Student: The target is a type II toxin-antitoxin system RelE/ParE family toxin from the PVC group, and the binder is a nanobody.
Target sequence: MGLTFVRENANNTNARSVMAAVKVVMYKEDDESVPLLEWLDDVQPRKAIAKCIVLVDLLKQFGPDLHRPHADFLRDGIHELRTHYMSVQYRMLYFFHKQTAVITHGLIKPGKQVLPKEIDLAVQRKKKFEIAPKKHTHEE
Starting binder sequence: EVQLVESGGGQVETGGSLRLSCQASGSSFDDYYIAWFRQRPGKEREFVATIEPDEGITTYGSSVKGRFTISRDNAKSTVYLQMNSLKPEDTAVYYCYAVNVSGSSWGQGTQVTVSS

Folding the sequences together gives this model.
């Protein structure tokens, strides 16, 4: 039966479609600073930085379909990218706007959960972005 | 840009084993984080396993941990996925994925079918 062979061809077409699903950008503040880039400059282990880059690329590929262990939903339209290195838990918070994922900032999770203030900050940045998307977009 | 070609897929009975290969071409293979993903029928593509460059640190999805082993041979520019104790739920197209600071690439996928 050739069903499996036909499915592989269809899956390749679907995979290409999914792989082009979202653009990923970074939130830019009023003063032109880019919180994610400033945070990444402070991340000491090169391997932790590399794992964060892998997560950003997975977000580009999967968009809304990225799930645990790499991503999860928090609240108010805010999601988290998730990784760890040597017992340190790294997070990058993001939201969707049309066909774009916007990463608001990175953080180190201090305990069991992302602190509410970090989620509130991401919500604030989401609101500012939605009012003036071009002003608050950094592409890299 | 790295190009990836998977091989080793096929049909196998429940409880069987299979080894997938992902051969990379292009420069800087040693710099890449390499991962396997799979897409089960009617499902979204999901994470299976990853292996870091240099030290070979590995991470596994919960559904395959203990049954699957990822490894790399930098001399052959190849990553392997050893799949043991296969279950019908492992039936999927398996994709190789490579990423470093310069960019990323996907393979075309290889079908694994696990029969009852």
């Amino acid at each position: 039966m050739g069903l499996t062979f036909v499915r592989e061809n269809a899956n390749n077409t679907n995979a290409r479609s999914v792989m082009a699903a979202v653009k990923v950008v970074m939130y830019k503040e009023d003063d032109e600073s880019v919180p994610l880039l400033e945070w990444l400059d402070d991340v000491q282990p090169r391997k932790a930085i590399a794992k964060c880059i892998v997560l950003v690329d997975l977000l580009k590929q999967f968009g809304p379909d990225l799930h645990r262990p790499h991503a999860d939903f928090l609240r108010d339209g805010i999601h988290e990218l998730r990784t760890h290195y040597m017992s340190v838990q790294y997070r990058m918070l993001y939201f969707f706007h049309k066909q774009t994922a916007v990463i608001t900032h990175g953080l180190i999770k201090p305990g069991k959960q992302v602190l509410p203030k970090e989620i509130d900050l991401a919500v604030q940045r989401k609101k500012k972005f939605e009012i003036a998307p071009k002003k608050h977009t950094h592409e890299e | 840009e790295v190009q990836l070609v998977e091989s080793g897929g096929g049909q196998v009975e429940t409880g069987g084993s299979l080894r997938l290969s992902c051969q990379a071409s292009g420069s800087s293979f040693d710099d890449y984080y390499i991962a396997w993903f799979r897409q089960r029928p009617g499902k979204e593509r999901e994470f299976v396993a990853t292996i870091e460059p240099d030290e070979g640190i590995t991470t596994y999805g919960s559904s395959v941990k203990g049954r699957f082993t990822i490894s790399r041979d930098n001399a052959k520019s190849t990553v392997y996925l050893q799949m043991n104790s296969l279950k019908p739920e492992d039936t999927a197209v398996y994709y190789c994925y490579a990423v470093n600071v310069s960019g990323s690439s996907w393979g075309q996928g290889t079908q694994v079918t696990v029969s009852s």
Tutor: Every structure here, and every change in binding, is a computed prediction, not a laboratory measurement.

Student: First candidate: Glu55→Asp/Tyr97→Asn. In the start, the binder's Glu55, in CDR2, forms a salt bridge with the target's Lys47. Tyr97, in CDR3, hydrogen-bonds to Asp57 and rests against Leu58. What is predicted to happen to complex formation with the target?
Tutor: Complex formation is predicted to be strongly disfavoured, so the start remains the current lead. No reliable placement of the binder emerges, which leaves no new contacts to read. One likely factor is that Asn lacks the aromatic ring Tyr97 lays against Leu58, but the two swaps came together and can't be separated.

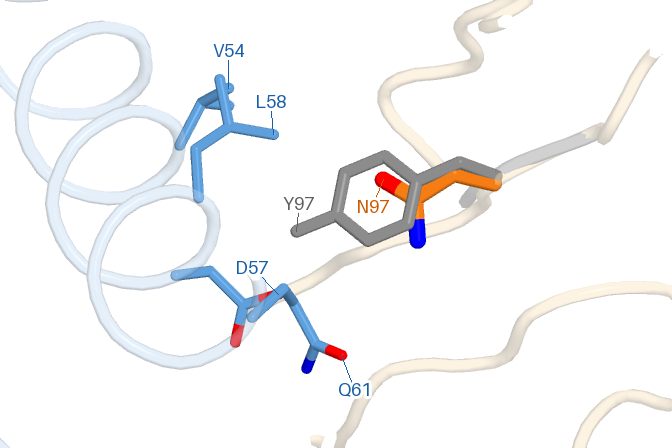
Tyr97→Asn, laid onto the earlier design's pose, with the old side chain gray, the new one orange, and the target's Val54, Asp57, Leu58 and Gln61 blue. These views use one predicted model apiece and draw its polar contacts as dashes; the text counts only contacts that most of the models share.

Student: Next, Glu52→Asp/Pro53→Met, both in CDR2. Glu52 forms a salt bridge with the target's Lys51, while Pro53 has no steady target contact. True or false: this variant is predicted to bind the target less tightly than the current lead does?
Tutor: False; it is predicted to bind more tightly, and it becomes the current lead. Asp52 keeps the salt bridge with Lys51, presumably because it keeps the negative charge. Met53 still has no steady contact. The pose shifts: the binder's Tyr33 now meets Leu58 and hydrogen-bonds to His70, while Glu44 loses its hydrogen bond to His67 and Ser104 its one to Asp57. Which swap helps is not shown.

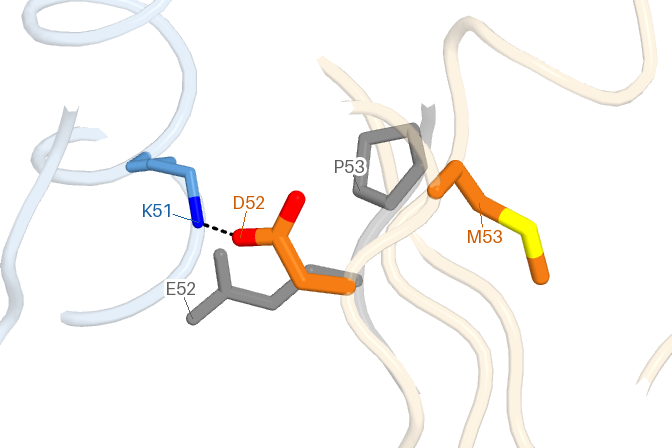
Glu52→Asp and Pro53→Met, with the old binder laid onto the new pose, near the target's Lys51.

Student: Now three swaps in CDR3: Tyr97→Ile/Ser102→His/Ser104→Ala. In the current lead, Tyr97 hydrogen-bonds to Asp57 and lies against Leu58 and Gln61, Ser104 hydrogen-bonds to Gln61, and Ser102 touches nothing steadily. If these were made, would predicted binding suffer?
Tutor: No, binding is predicted to improve, and this candidate takes over as the current lead. That is surprising from the contacts at the swapped positions: Ile97 only grazes Leu58, Ala104 has just faint contact with Asp57 and Gln61, and His102 has no steady partner. Elsewhere, the binder's Arg45 gains a hydrogen bond to the backbone of Gln61, and Val101 settles against Ile53. Those gains may compensate, but the contacts don't settle it, and no single swap can take the credit.

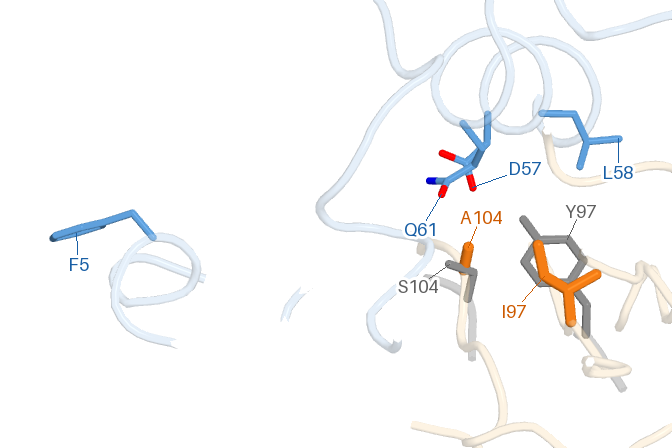
Tyr97→Ile and Ser104→Ala, near the target's Phe5, Asp57, Leu58 and Gln61.

Student: Then a single swap, Ala104→Ser, which puts the original residue back in CDR3. Ala104 makes only slight contact with Asp57 and Gln61. Would one anticipate weaker binding than the current lead's?
Tutor: No; better binding is predicted, and the Ser104 version becomes the current lead. Ser104 hydrogen-bonds to Gln61 again. Because this swap stands alone, the predicted gain belongs to it, along with the pose shift it brings. The likely reason is polarity: Ser has a hydroxyl to offer the polar Gln61, and Ala has none.

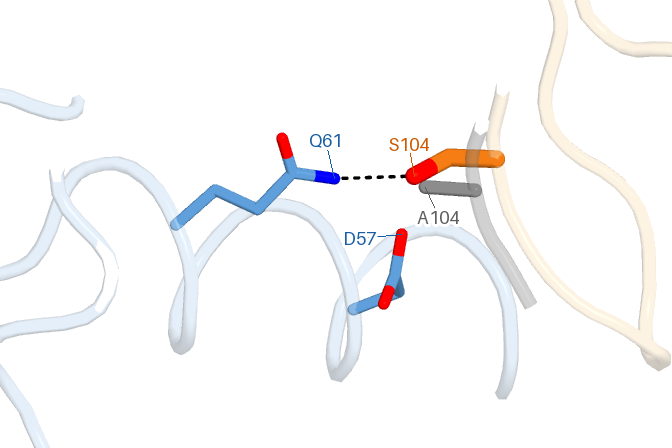
Ala104→Ser, near the target's Asp57 and Gln61.

Student: Next, Glu55→Asp/Asn100→Phe. In the current lead, Glu55's side chain hydrogen-bonds to the backbone of the target's Met86 and also rests against that residue. Asn100, in CDR3, just grazes Val54. Would this pair be expected to strengthen or weaken binding?
Tutor: Weaken it, by a large predicted margin, so the current lead stands. The prediction gives no trustworthy pose. Asp has the same charge as Glu but a shorter side chain, so it may not reach Met86 as well. Phe100 changed at the same time, though, and could be just as responsible.

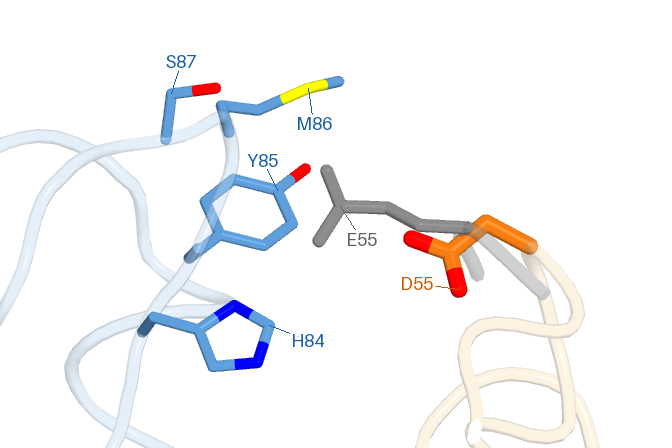
Glu55→Asp, laid onto the earlier design's pose, near the target's His84, Tyr85, Met86 and Ser87.

Student: What about Glu55→Ala/Ser104→Val? Glu55 makes the same contacts with Met86, and Ser104 hydrogen-bonds to Gln61. Is this pair predicted to be deleterious to binding?
Tutor: Yes, strongly deleterious by prediction, and the current lead is kept. Again the binder has no dependable position on the target. Both swaps remove a polar side chain that was hydrogen-bonding, and neither Ala nor Val can replace that bond, which probably contributes. How the loss divides between them is unknown.

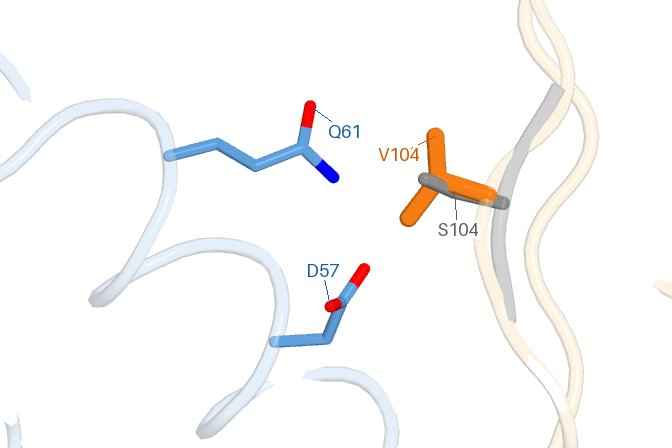
Ser104→Val, laid onto the earlier design's pose, near the target's Asp57 and Gln61.

Student: Now Ile57→Asp/Ile97→Tyr. Ile57, in CDR2, lies against the target's His84, and Ile97 has only light contact with Leu58 and Gln61. Is complex formation predicted to gain or lose?
Tutor: Complex formation is predicted to be heavily disfavoured, and the current lead is unchanged. Yet the new residues do find partners: Asp57 of the binder hydrogen-bonds to His84, and Tyr97 hydrogen-bonds to the target's own Asp57 and meets Leu58. The costs lie elsewhere, as Tyr33 no longer rests against Leu58 and His70, and Val101 loses Ala50. Those losses may outweigh the gains, but this pair alone can't say which swap is at fault.

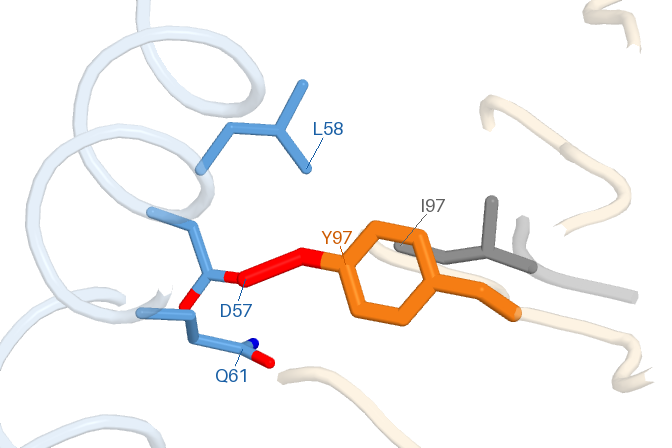
Ile97→Tyr, near the target's Asp57, Leu58 and Gln61.

Student: So test Ile97→Tyr by itself, with Ile97 still making only light contact with Leu58 and Gln61. True or false: it is predicted to bind less tightly than the current lead?
Tutor: True; it is predicted to bind far less tightly, and the current lead holds. Tyr97 alone is therefore enough to cause a large predicted drop in this background. The contacts don't explain it: Tyr97 gains a hydrogen bond to Asp57 and rests against Leu58, which looks like an improvement. The pose does shift, so a local gain need not mean a better complex.

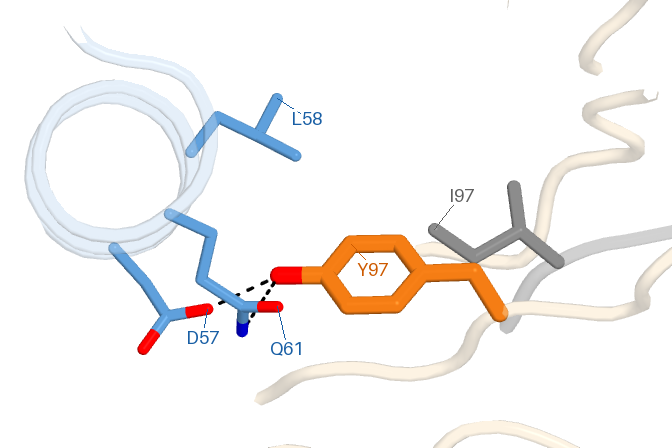
Ile97→Tyr as a single swap, near the target's Asp57, Leu58 and Gln61.

Student: Another single swap in CDR3: His102→Ser. His102 has no steady contact with the target. If it were made, would predicted binding suffer?
Tutor: No, binding is predicted to hold steady, and the current lead stays in place. Ser102 makes only a glancing contact with the target's Asn9. A side chain with no real partner likely has little to lose, so this position seems tolerant.

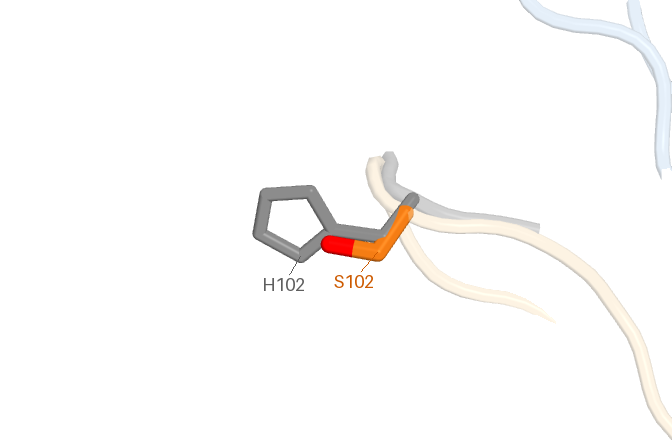
His102→Ser, with the old binder laid onto the new pose; no target residue is close enough to be drawn.

Student: Next, Asp30→Ile/Asp52→Pro/Val99→Leu. Asp30, in CDR1, grazes Lys47. Asp52 holds the salt bridge with Lys51. Val99, in CDR3, sits against Val54 and Asp57. Would one anticipate weaker binding than the current lead's?
Tutor: Yes, much weaker binding is anticipated, and the current lead remains. The predicted complex has no settled arrangement. Pro is uncharged and can't form a salt bridge with Lys51, which is a plausible part of the problem. With three swaps at once, it stays only a part.

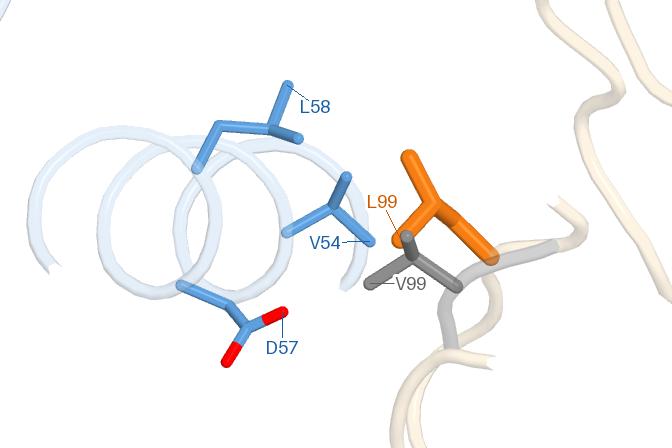
Val99→Leu, laid onto the earlier design's pose, near the target's Val54, Asp57 and Leu58.

Student: Then Glu55→Phe/Thr59→Arg/Asn100→Val. Glu55 bonds to the Met86 backbone, Thr59, in CDR2, lies against Pro69, and Asn100 lightly meets Val54. Is binding expected to rise or fall?
Tutor: It is predicted to fall, and greatly; the current lead is retained. No believable pose results. Phe is large and apolar, and its side chain can't make the hydrogen bond that Glu55 makes to Met86. That may matter, but Arg59 and Val100 are not ruled out as causes.

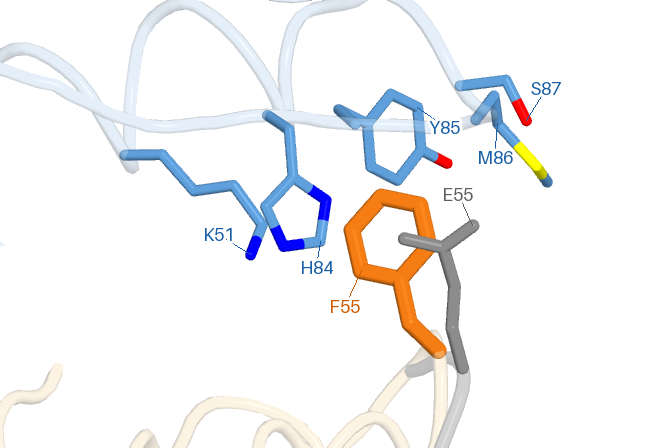
Glu55→Phe, laid onto the earlier design's pose, near the target's Lys51, His84, Tyr85, Met86 and Ser87.

Student: Now Tyr33→Trp/Ile57→Arg/Thr59→Leu. Tyr33, in CDR1, touches Val54, Leu58 and His70 and hydrogen-bonds to His70. Ile57 lies against His84, and Thr59 against Pro69. Is this predicted to be deleterious?
Tutor: Yes, severely so by prediction, and the current lead survives. The binder can't be placed with any certainty. Trp is aromatic like Tyr but bulkier, and it lacks the hydroxyl, so it may fit this spot poorly. Three contact positions changed together, however, so the blame can't be assigned.

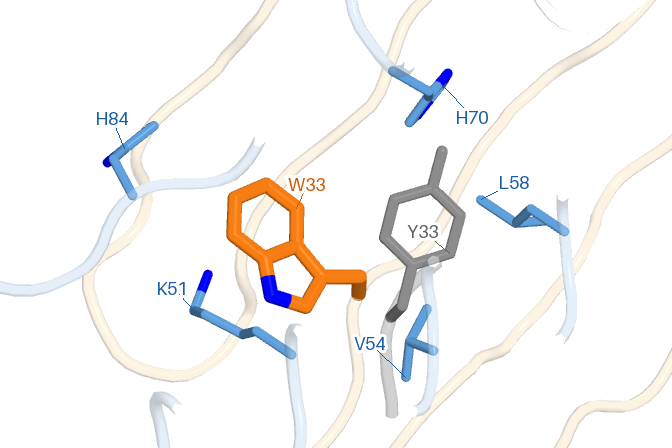
Tyr33→Trp, laid onto the earlier design's pose, near the target's Lys51, Val54, Leu58, His70 and His84.

Student: Next, Asp52→Gln/Ile97→Trp. Asp52 has its salt bridge with Lys51, and Ile97 its light contact with Leu58 and Gln61. How is complex formation predicted to respond?
Tutor: It is predicted to be strongly disfavoured, and the current lead is unmoved. Gln52 merely brushes Lys51 and His84; being neutral, it can't keep the salt bridge. Trp97 does cover Asp57, Leu58 and Gln61, but the hydrogen bonds from the binder's Ser104 and Trp106 to Gln61 disappear. The lost polar contacts probably outweigh the added surface, though the two swaps are not separated.

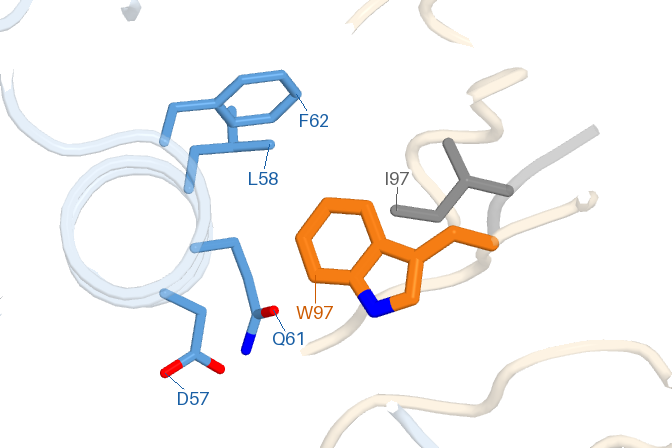
Ile97→Trp, near the target's Asp57, Leu58, Gln61 and Phe62.

Student: What of Glu55→Ile/Val99→Trp? Glu55 bonds to the Met86 backbone, and Val99 rests against Val54 and Asp57. True or false: it is predicted to bind less tightly than the current lead?
Tutor: True; far weaker binding is predicted, and the current lead continues. There is no convincing pose to interpret. Trp is much larger than Val and may not fit where Val99 sits, but the loss of Glu55 is an equally open explanation.

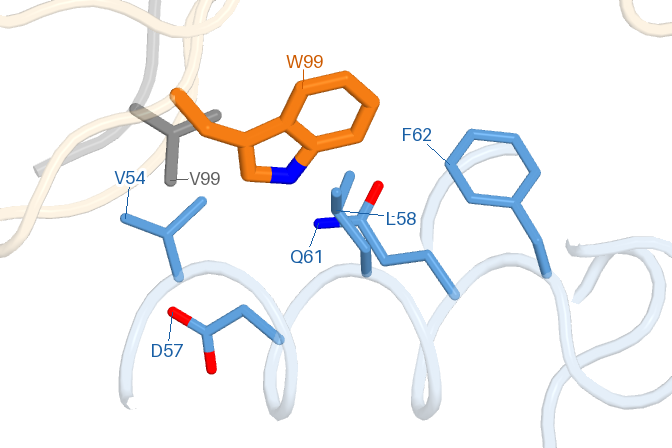
Val99→Trp, near the target's Val54, Asp57, Leu58, Gln61 and Phe62.

Student: Now Ile97→Tyr/Val99→Gly. Ile97 still has only faint contact with Leu58 and Gln61, and Val99 sits against Val54 and Asp57. If both were made, would predicted binding suffer?
Tutor: No, binding is predicted to improve, and this pair becomes the current lead. Tyr97 now lies against Val54 and Leu58 and hydrogen-bonds to Asp57. Gly99 only skims Val54, Ser104 gains a hydrogen bond to Asp57, and Tyr33 gives up Leu58. Tyr97 alone was predicted to be harmful, so its benefit appears to depend on Gly99. Perhaps the smaller residue makes room for the ring. Gly99 without Tyr97 is untested.

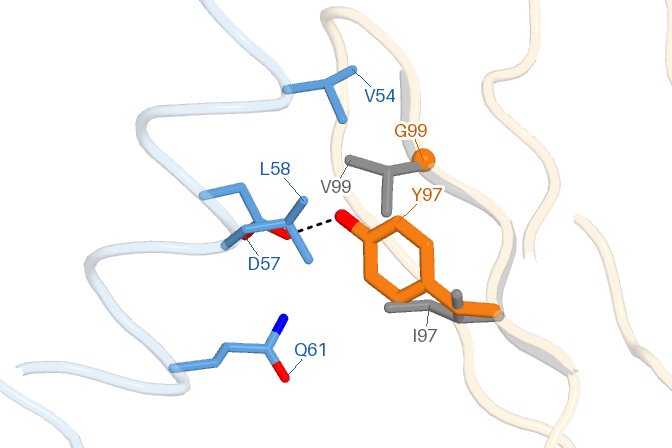
Ile97→Tyr and Val99→Gly, with the old binder laid onto the new pose, near the target's Val54, Asp57, Leu58 and Gln61.

Student: From there, Tyr97→Thr/Asn100→Asp. Tyr97 has the contacts just described, and Asn100 grazes Ile53 and Val54. Would one anticipate weaker binding than the current lead's?
Tutor: Yes, far weaker binding is anticipated, and the current lead stays. No firm pose is predicted. Thr keeps a hydroxyl but is much smaller and has no ring, so it probably can't cover Val54 and Leu58 as Tyr does. Asp100 may also contribute.

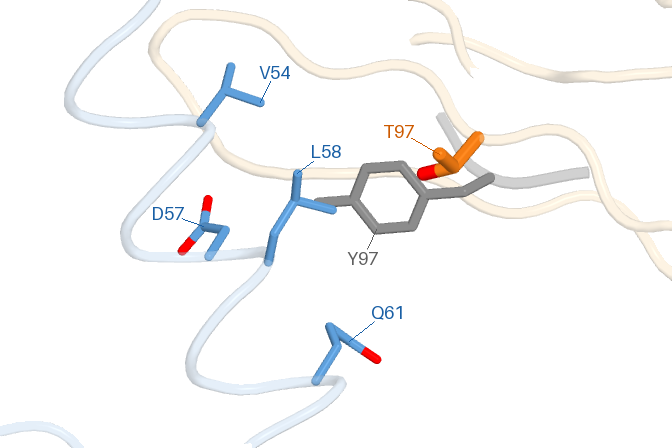
Tyr97→Thr, near the target's Val54, Asp57, Leu58 and Gln61.

Student: And Tyr33→Leu/Ile57→Asp? Tyr33 rests against Val54 and hydrogen-bonds to His70, while Ile57 now has only slight contact with His84. Would this be expected to help or hurt binding?
Tutor: Hurt it, most likely, though the predicted drop is less severe than in many earlier cases. The current lead is kept. Leu33 has only a faint contact with Val54 and, being apolar, can't hydrogen-bond to His70. Asp57 of the binder still just grazes His84. The pose also shifts, and Glu55 loses Met86 altogether, so the cause is shared or unclear.

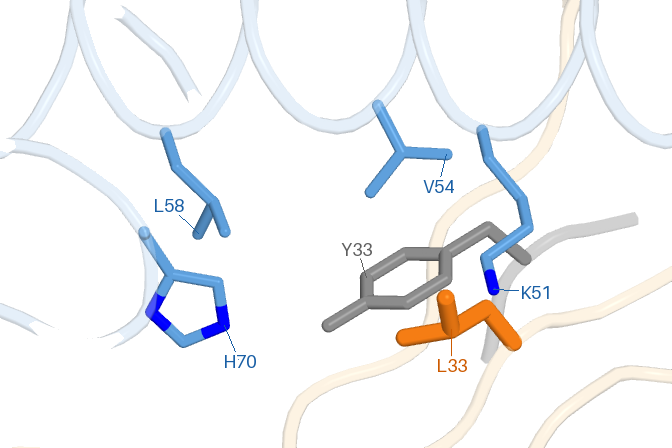
Tyr33→Leu, near the target's Lys51, Val54, Leu58 and His70.

Student: Which design finishes as the overall best?
Tutor: The one carrying Tyr97 and Gly99, together with Asp52, Met53, His102 and Ser104. It is predicted to bind far better than the start.
Final binder sequence: EVQLVESGGGQVETGGSLRLSCQASGSSFDDYYIAWFRQRPGKEREFVATIDMDEGITTYGSSVKGRFTISRDNAKSTVYLQMNSLKPEDTAVYYCYAGNVHGSSWGQGTQVTVSS

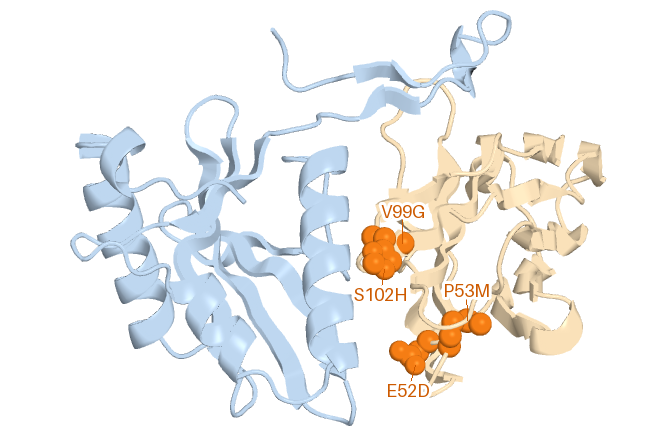
The whole final complex, with the target pale blue, the binder pale orange, and the side chains that differ from the start shown as orange spheres.

Student: What, then, does this target want from a binder?
Tutor: The predictions favor acidic side chains in CDR2 facing the target's lysines: Asp52 for Lys51 and Asp54 for Lys47, though Asp54 was never varied. Neutral Pro or Gln at 52 appeared only in candidates predicted to be much weaker, always with other swaps. They also favor keeping Glu55 for the Met86 backbone. Asp, Ala, Phe and Ile there all accompanied large predicted losses, but never alone.

In CDR1, Tyr33 suits Val54 and His70 by pairing a ring with a hydroxyl; Trp and Leu were predicted to do worse, in combinations. In CDR3, Tyr97 serves Val54, Leu58 and Asp57, but the predictions favor it with Gly99, not Val99. Ser104 is the best-isolated lesson: a small hydroxyl side chain near Asp57 and Gln61 is predicted to beat Ala. Val101 covers Ala50 and Ile53, and position 102 looks tolerant.

The framework adds Phe37, Arg45 and Trp106 around Phe62, and Phe47 against Pro69 and His70. Glu44 hydrogen-bonds to His67 but sits near the like-charged Asp65, an untested weak point.

What to avoid, by these predictions, is losing charge at 52, disturbing Glu55, or adding bulk at 99. Be cautious at 57, 59 and 100 too, where every swap tried came in a combination predicted to be weaker. And don't judge a swap by its new contacts alone: Tyr97 made good ones in a candidate predicted to be much worse.